The binder covers the target's N-terminal strand, the helices that follow it and a second strand further along the chain. The target is a cytotoxic translational repressor of a toxin-antitoxin stability system from Pseudomonadota, and the binder is a 78-residue minibinder. All structures and binding effects here are computed, and none has been measured.

Target sequence: MSYELEFSKTALKKFDKLNPQIAEQFIRKLEAILDNPKIPKNKLRGSVDLYKIKLKSAGYRLLYQVKDDVVGKHPLNAIAKF

Starting binder: MSEDRIDLRDLSDDDVVWIRPRGEARRRAGRAARVVIYRRDGEYYVALIRPDGRVAFVMRVPPSQLYAALRLLLRLLR

The two are predicted to dock like this:
Amino acid sequence: MSYELEFSKTALKKFDKLNPQIAEQFIRKLEAILDNPKIPKNKLRGSVDLYKIKLKSAGYRLLYQVKDDVVGKHPLNAIAKF
Amino acid sequence: MSEDRIDLRDLSDDDVVWIRPRGEARRRAGRAARVVIYRRDGEYYVALIRPDGRVAFVMRVPPSQLYAALRLLLRLLR
């Protein structure tokens, strides 16, 4: 399965408000996992499709959601809290 | 912040980065334009997808320029 990253206008605005160095680090991490985003150590406990990326030194987290089925239910969406 | 302190009730589809099957954004009618990043044949691409799902344009972008490309496209969405 090949994947793509999707950004809404609102998500882009939130990325634009971050310190540029932090935002760029998140973008680099996202591009690095794009071919295989289901990384067990990143998975949120008790979640179906939610994962996190952490920047240890900065205390920031990015949440992402991996969807394999477009037609199915969308009960939870991936969330980045800054 | 811990995983247990993240409040999912405050979250919406517009708060996040999605990782979806490639091409999904083009098959989905949306309420607004969106930007996708994907990799194909070892190259990265950034595409602007109109609300109706049609591709407005696609550009090939080196990985080091992905953040700059996203910022440029945000200006075009205004």

Binder strand 1 pairs with the target backbone on both sides, at E4 and E6 and at Q65 and K67. Strand 2 pairs with target L5 and F7, and the binder's helix lies against the target's helices. Each round starts from the parent sequence, the best design so far.

## Round 1: two loops and strand 2

According to the prediction, L11Y/G23R/I37M binds worse than the parent sequence. Loop position 11 loses target K81, and the backbone at 23 and 25 no longer hydrogen bonds to target E4, perhaps because that loop needs glycine's flexibility. M37 keeps its strand pairing but trades target F7 for E31 and L34.

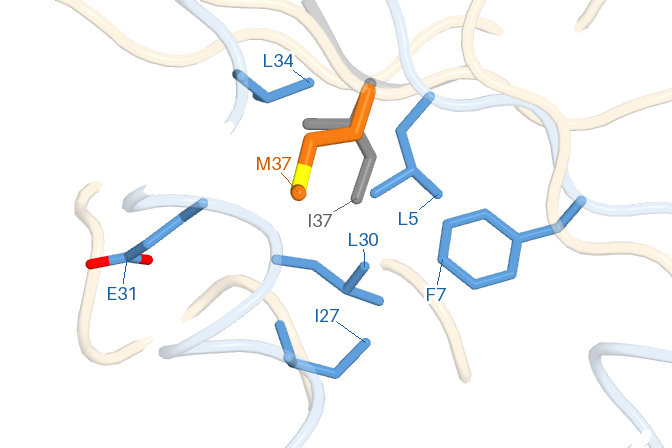
I37M near target L5, F7, E31 and L34, with the old side chain gray, the new one orange and target residues blue. Dashes in these pictures mark polar contacts in a single prediction; the text counts only contacts that most of the models share.

## Round 2: helix position 74

The L74F variant gains predicted affinity and becomes the parent sequence. Phenylalanine touches the same target residues as leucine: L12, K13 and D16. Its larger ring probably covers the target leucine and the aliphatic stem of the lysine more fully.

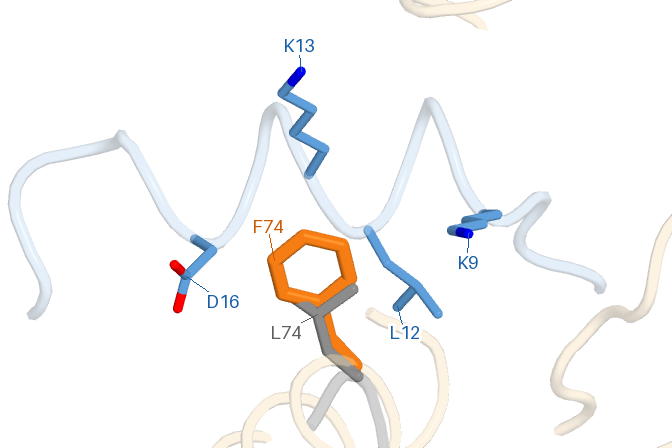
L74F beside target L12, K13 and D16.

## Round 3: loop position 32

Introduced into the binder, A32E leaves computed affinity about the same and is not kept. Alanine has no lasting partner, while glutamate rests against target K9. The charges are complementary, but no salt bridge appears.

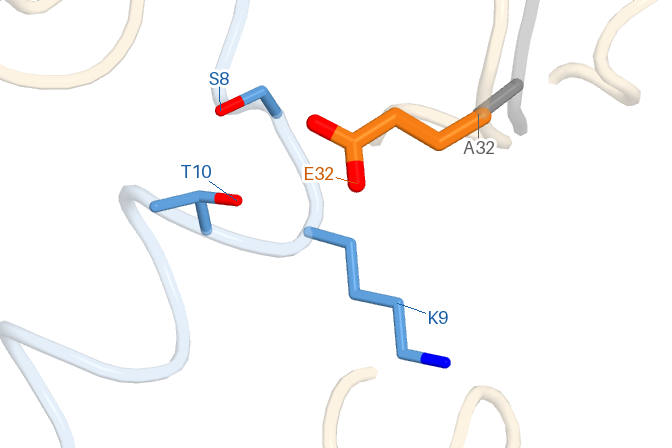
A32E beside target S8, K9 and T10.

## Round 4: strand 3 and the helix

Predicted affinity for Y44I/Y67R/L70I/L77R goes down. In strand 3, isoleucine cannot make the tyrosine's hydrogen bond to target E31. In the helix, R67 keeps its predecessor's partners, I70 holds target I27 but loses F7 and L12, and R77 touches target K9 without the former backbone hydrogen bond. Any of these losses could contribute.

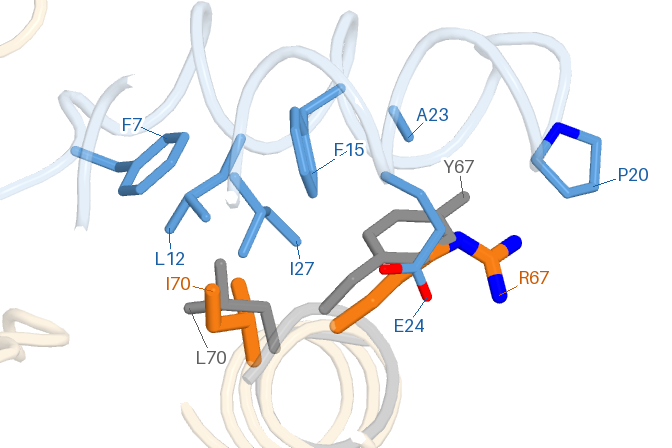
Y67R and L70I among target F7, L12, P20, E24 and I27.

## Round 5: strand position 18

W18Q is predicted to bind better than the parent sequence and is carried forward. Glutamine preserves the backbone pairing with target E6 and the hydrogen bond to target Q65, while its packing moves from the former to the latter. A slim, polar side chain plausibly suits these polar neighbours better than a bulky indole.

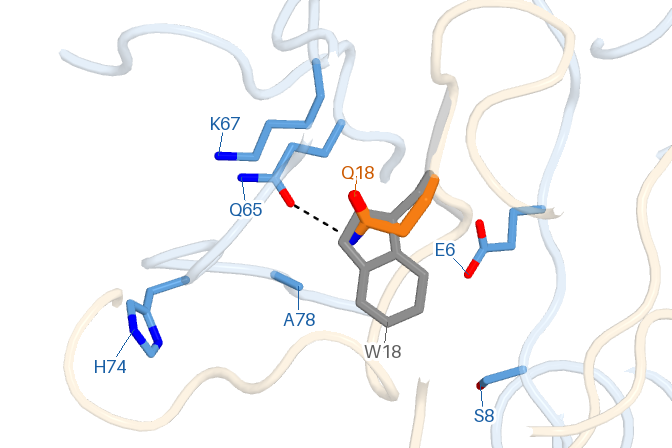
W18Q beside target E6, Q65 and K67.

## Round 6: along the helix

The Y67L/F74Q/L77F variant loses affinity in the model. L67 no longer reaches target P20, and Q74 loses target D16. F77 lies against target K9 and L12 but gives up its backbone hydrogen bond. The new ring apparently cannot compensate for those removed at 67 and 74.

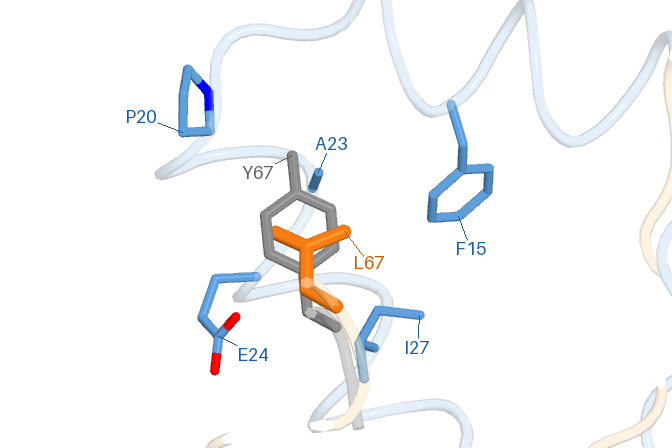
Y67L near target P20, A23, E24 and I27.

## Round 7: positions 15, 18 and 74

Introducing D15S/Q18W/F74L compromises predicted affinity. Loop residue S15 still touches target K14 but cannot form aspartate's salt bridge. The other replacements undo changes that each helped alone, so the decline need not come from the lost charge.

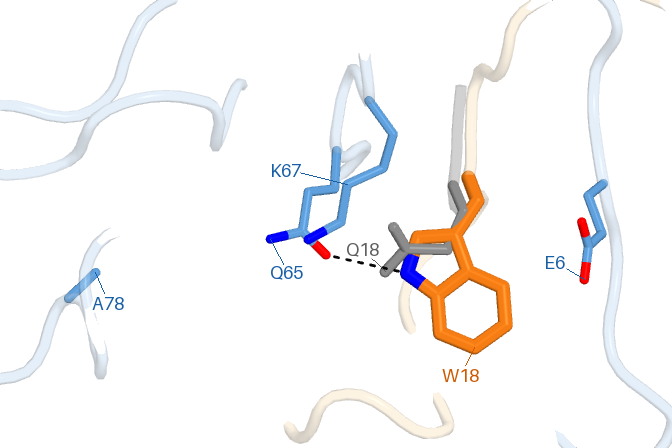
Q18W beside target E6, Q65 and K67.

## Round 8: strand 2 and the helix

Computed affinity for R34Y/Y38N/L70M falls steeply. Y34 stays against target E6, N38 adds a hydrogen bond to target E4, and M70 adds target F15 to the leucine's partners. These contacts do not explain so large a drop, although removing a positive charge beside target E6 may matter.

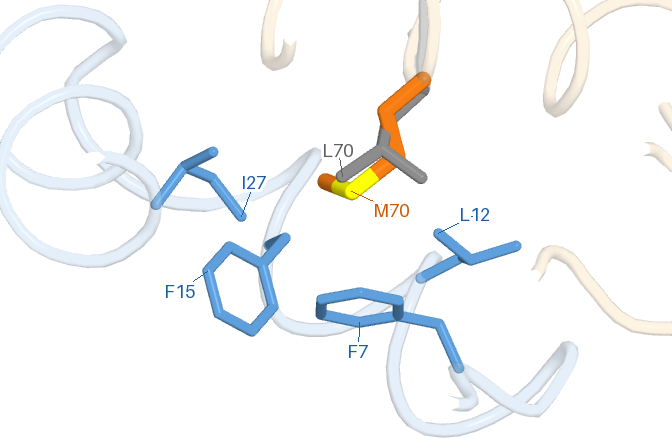
L70M among target F7, L12, F15 and I27.

## Round 9: strand 1, loops and helix

The prediction has V17I/E24R/Q65E/F74L binding far worse than the parent sequence. I17 keeps its strand pairing but loses target F15 and L30, suggesting that the extra carbon fits this hydrophobic site poorly. Loop residues R24 and E65 have no stable partners, and binder G23 and A25 lose their hydrogen bonds to target E4. F74L also reverses an earlier gain.

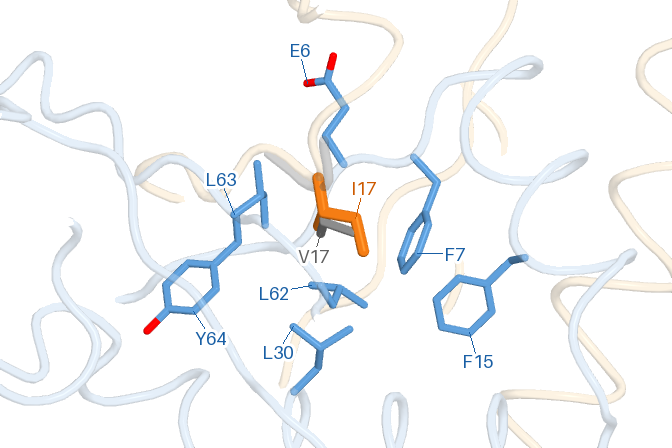
V17I among target F7, F15, L30, L62 and Y64.

## Round 10: strand 1 and flanking loops

The L8P/I19V/A25T variant gains modelled affinity and is the new parent sequence. Position 8 moves from target L50 to L44. V19 loses target L5 but retains its strand pairing and its contacts with target Y3, P37, Y64 and V66. T25, which brings a hydroxyl, adds a hydrogen bond to target E4 and touches E6. That is an attractive explanation, but its effect is not isolated.

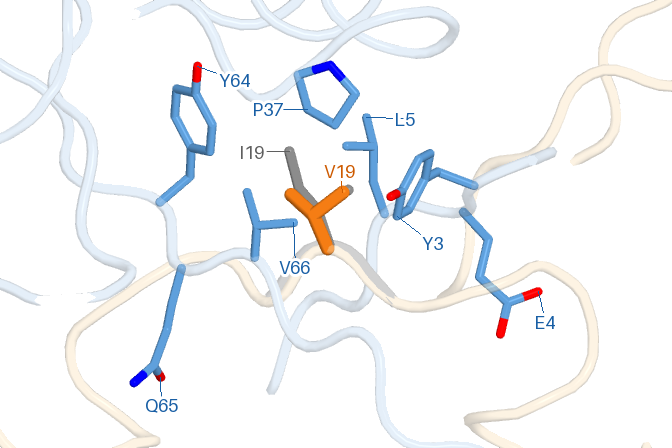
I19V among target Y3, L5, P37, Y64 and V66.

## Round 11: loops and paired strands

With R5W/P21V/R28N/V36L in the binder, expected affinity is reduced. Position 5 has no regular partner before or after. N28 loses arginine's salt bridge and hydrogen bond to target D69, along with its contact on V71. In the strands, V21 loses target V70, and L36 shifts from target E4 to E6. A looser hold on the target's D69 to V71 loop may be responsible.

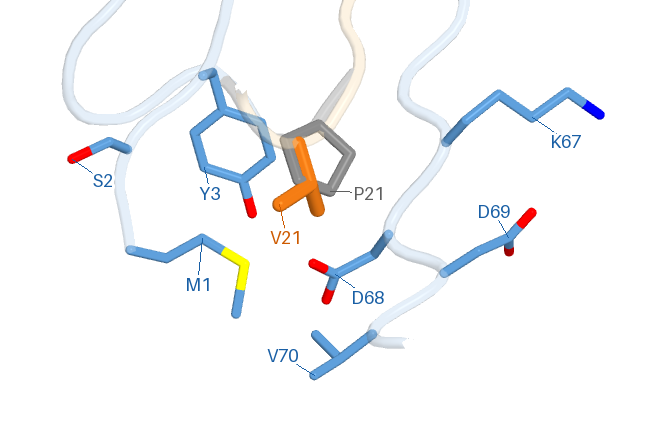
P21V near target M1, D68 and V70.

## Round 12: loops and strand 3

Predicted affinity for L11V/D15E/Y44R/P63L goes up, and the whole set is kept. R44 turns a hydrogen bond with target E31 into a salt bridge, and binder L63 settles against target R28 and E31, where proline only grazed the glutamate. V11 adds target L50, while E15 touches target K14 without the earlier salt bridge. A better fit around target E31 is one plausible reason.

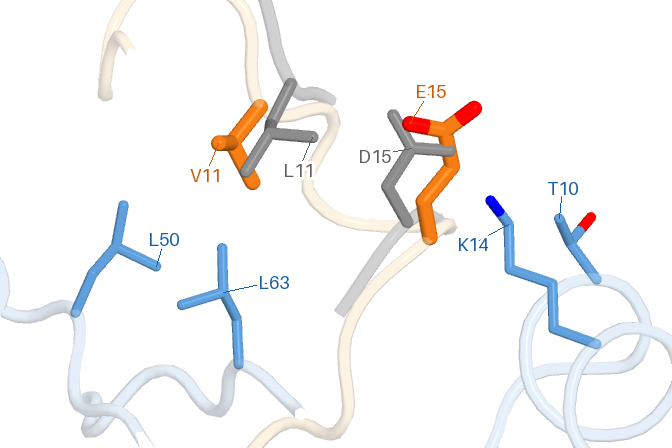
L11V and D15E near target T10, K14, L50 and L63.

## Round 13: strand position 39

By the prediction, R39Y binds worse than the parent sequence. Arginine forms salt bridges from strand 2 to target E31 and D35. Tyrosine hydrogen bonds to target E31 and touches L34, but carries no charge. This single replacement suggests that the acidic patch prefers a cation to added packing.

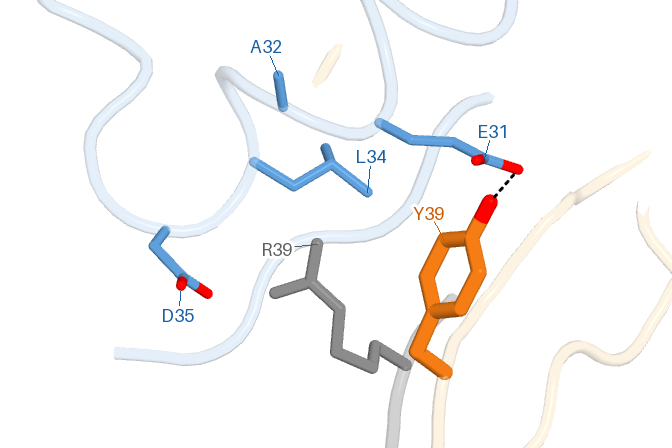
R39Y beside target E31, L34 and D35.

## Round 14: loop positions

The S2P/E3D/E15Q/R22E variant roughly keeps its predicted affinity, and the parent sequence stays. P2 rests on target R61, D3 loses the salt bridge to target K52, and Q15 makes a backbone hydrogen bond to target K14. E22 still pairs with target S2 through the main chain, which may be why the charge reversal is tolerated, though opposing effects could cancel.

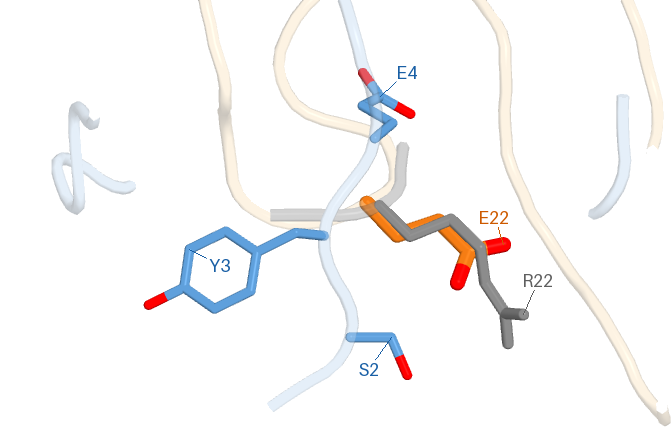
R22E beside target S2, Y3 and E4.

## Round 15: the strands and a loop

Introduced together, V17A/R27M/Y38F/R44K severely compromises computed affinity. The binder shifts on the target, and A17 loses both valine's strand pairing and its packing against target L5, F7, F15 and L30. M27 loses target V71, K44 lacks the salt bridge to target E31, and F38 stays on target E4. Alanine is probably too small to anchor strand 1, but the shift makes individual losses hard to assign.

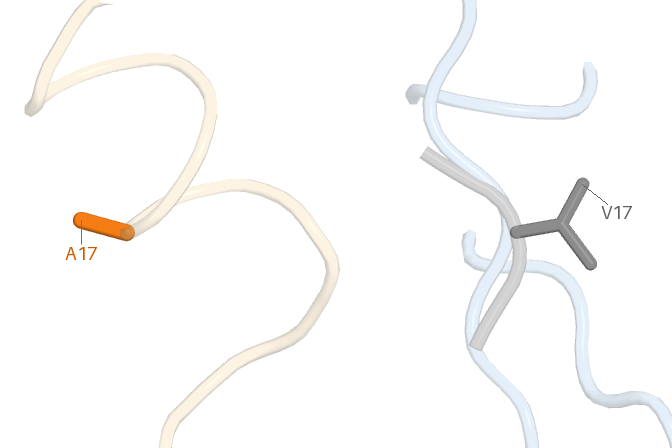
V17A, with the old binder laid onto the new pose and no target residue close enough to draw.

## Round 16: positions 3, 63 and 66

Modelled affinity for E3K/L63F/L66F goes down. Reversing the charge at loop position 3 removes the salt bridge to target K52, though round 14 loses it without a net cost. F63 keeps the leucine's partners, while helix residue F66 holds target I27 but loses E31. The neighbouring rings may be too bulky here.

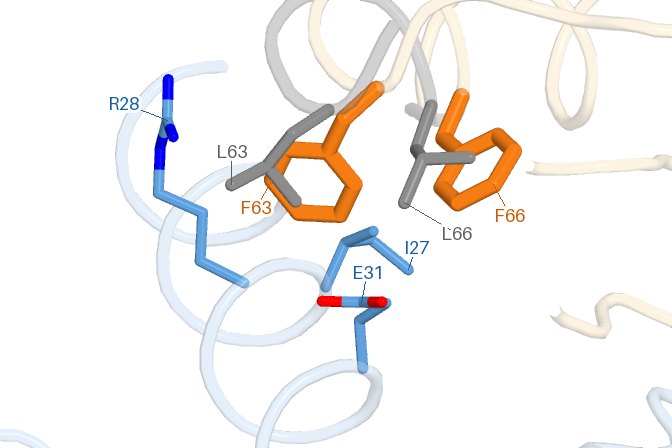
L63F and L66F beside target I27, R28 and E31.

## The resulting design

The best design comes from round 12 and is predicted to bind far better than the start. It carries L8P/L11V/D15E/W18Q/I19V/A25T/Y44R/P63L/L74F.

Final binder: MSEDRIDPRDVSDDEVVQVRPRGETRRRAGRAARVVIYRRDGERYVALIRPDGRVAFVMRVPLSQLYAALRLLFRLLR

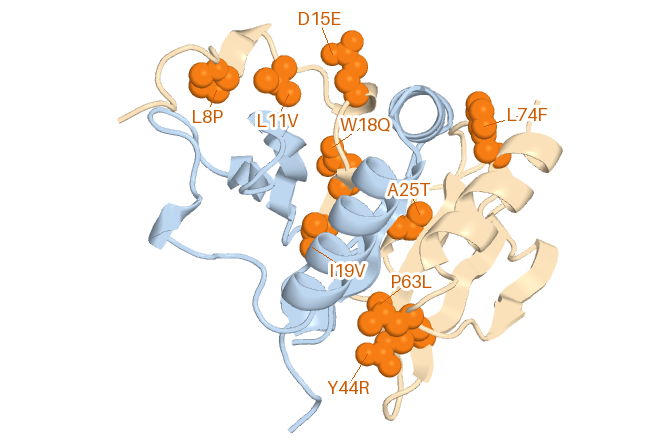
The final complex, with the target pale blue, the binder pale orange and side chains that differ from the start as orange spheres.

## What this target wants

The predictions favor a binder that pairs with the target's strands through positions 17 to 20, 35 and 37. Valines at 17 and 19 sit in hydrophobic sites, with glutamine preferred to tryptophan between them. On the helix, phenylalanine is preferred to leucine at 74, against target L12 and K13, while L66, Y67 and L70 cover target I27.

The target's acidic patches favor polar and basic partners: arginine at 39 for target E31 and D35, supported by arginine at 44, and G23 and T25 for target E4. Only the preferences at 18, 39 and 74 rest on single replacements.

The predictions argue against trading the charge at 39 for tyrosine. With less certainty, because these changes come in groups, they also argue against resizing V17, replacing Y67 or L70, and placing aromatic rings at both 63 and 66.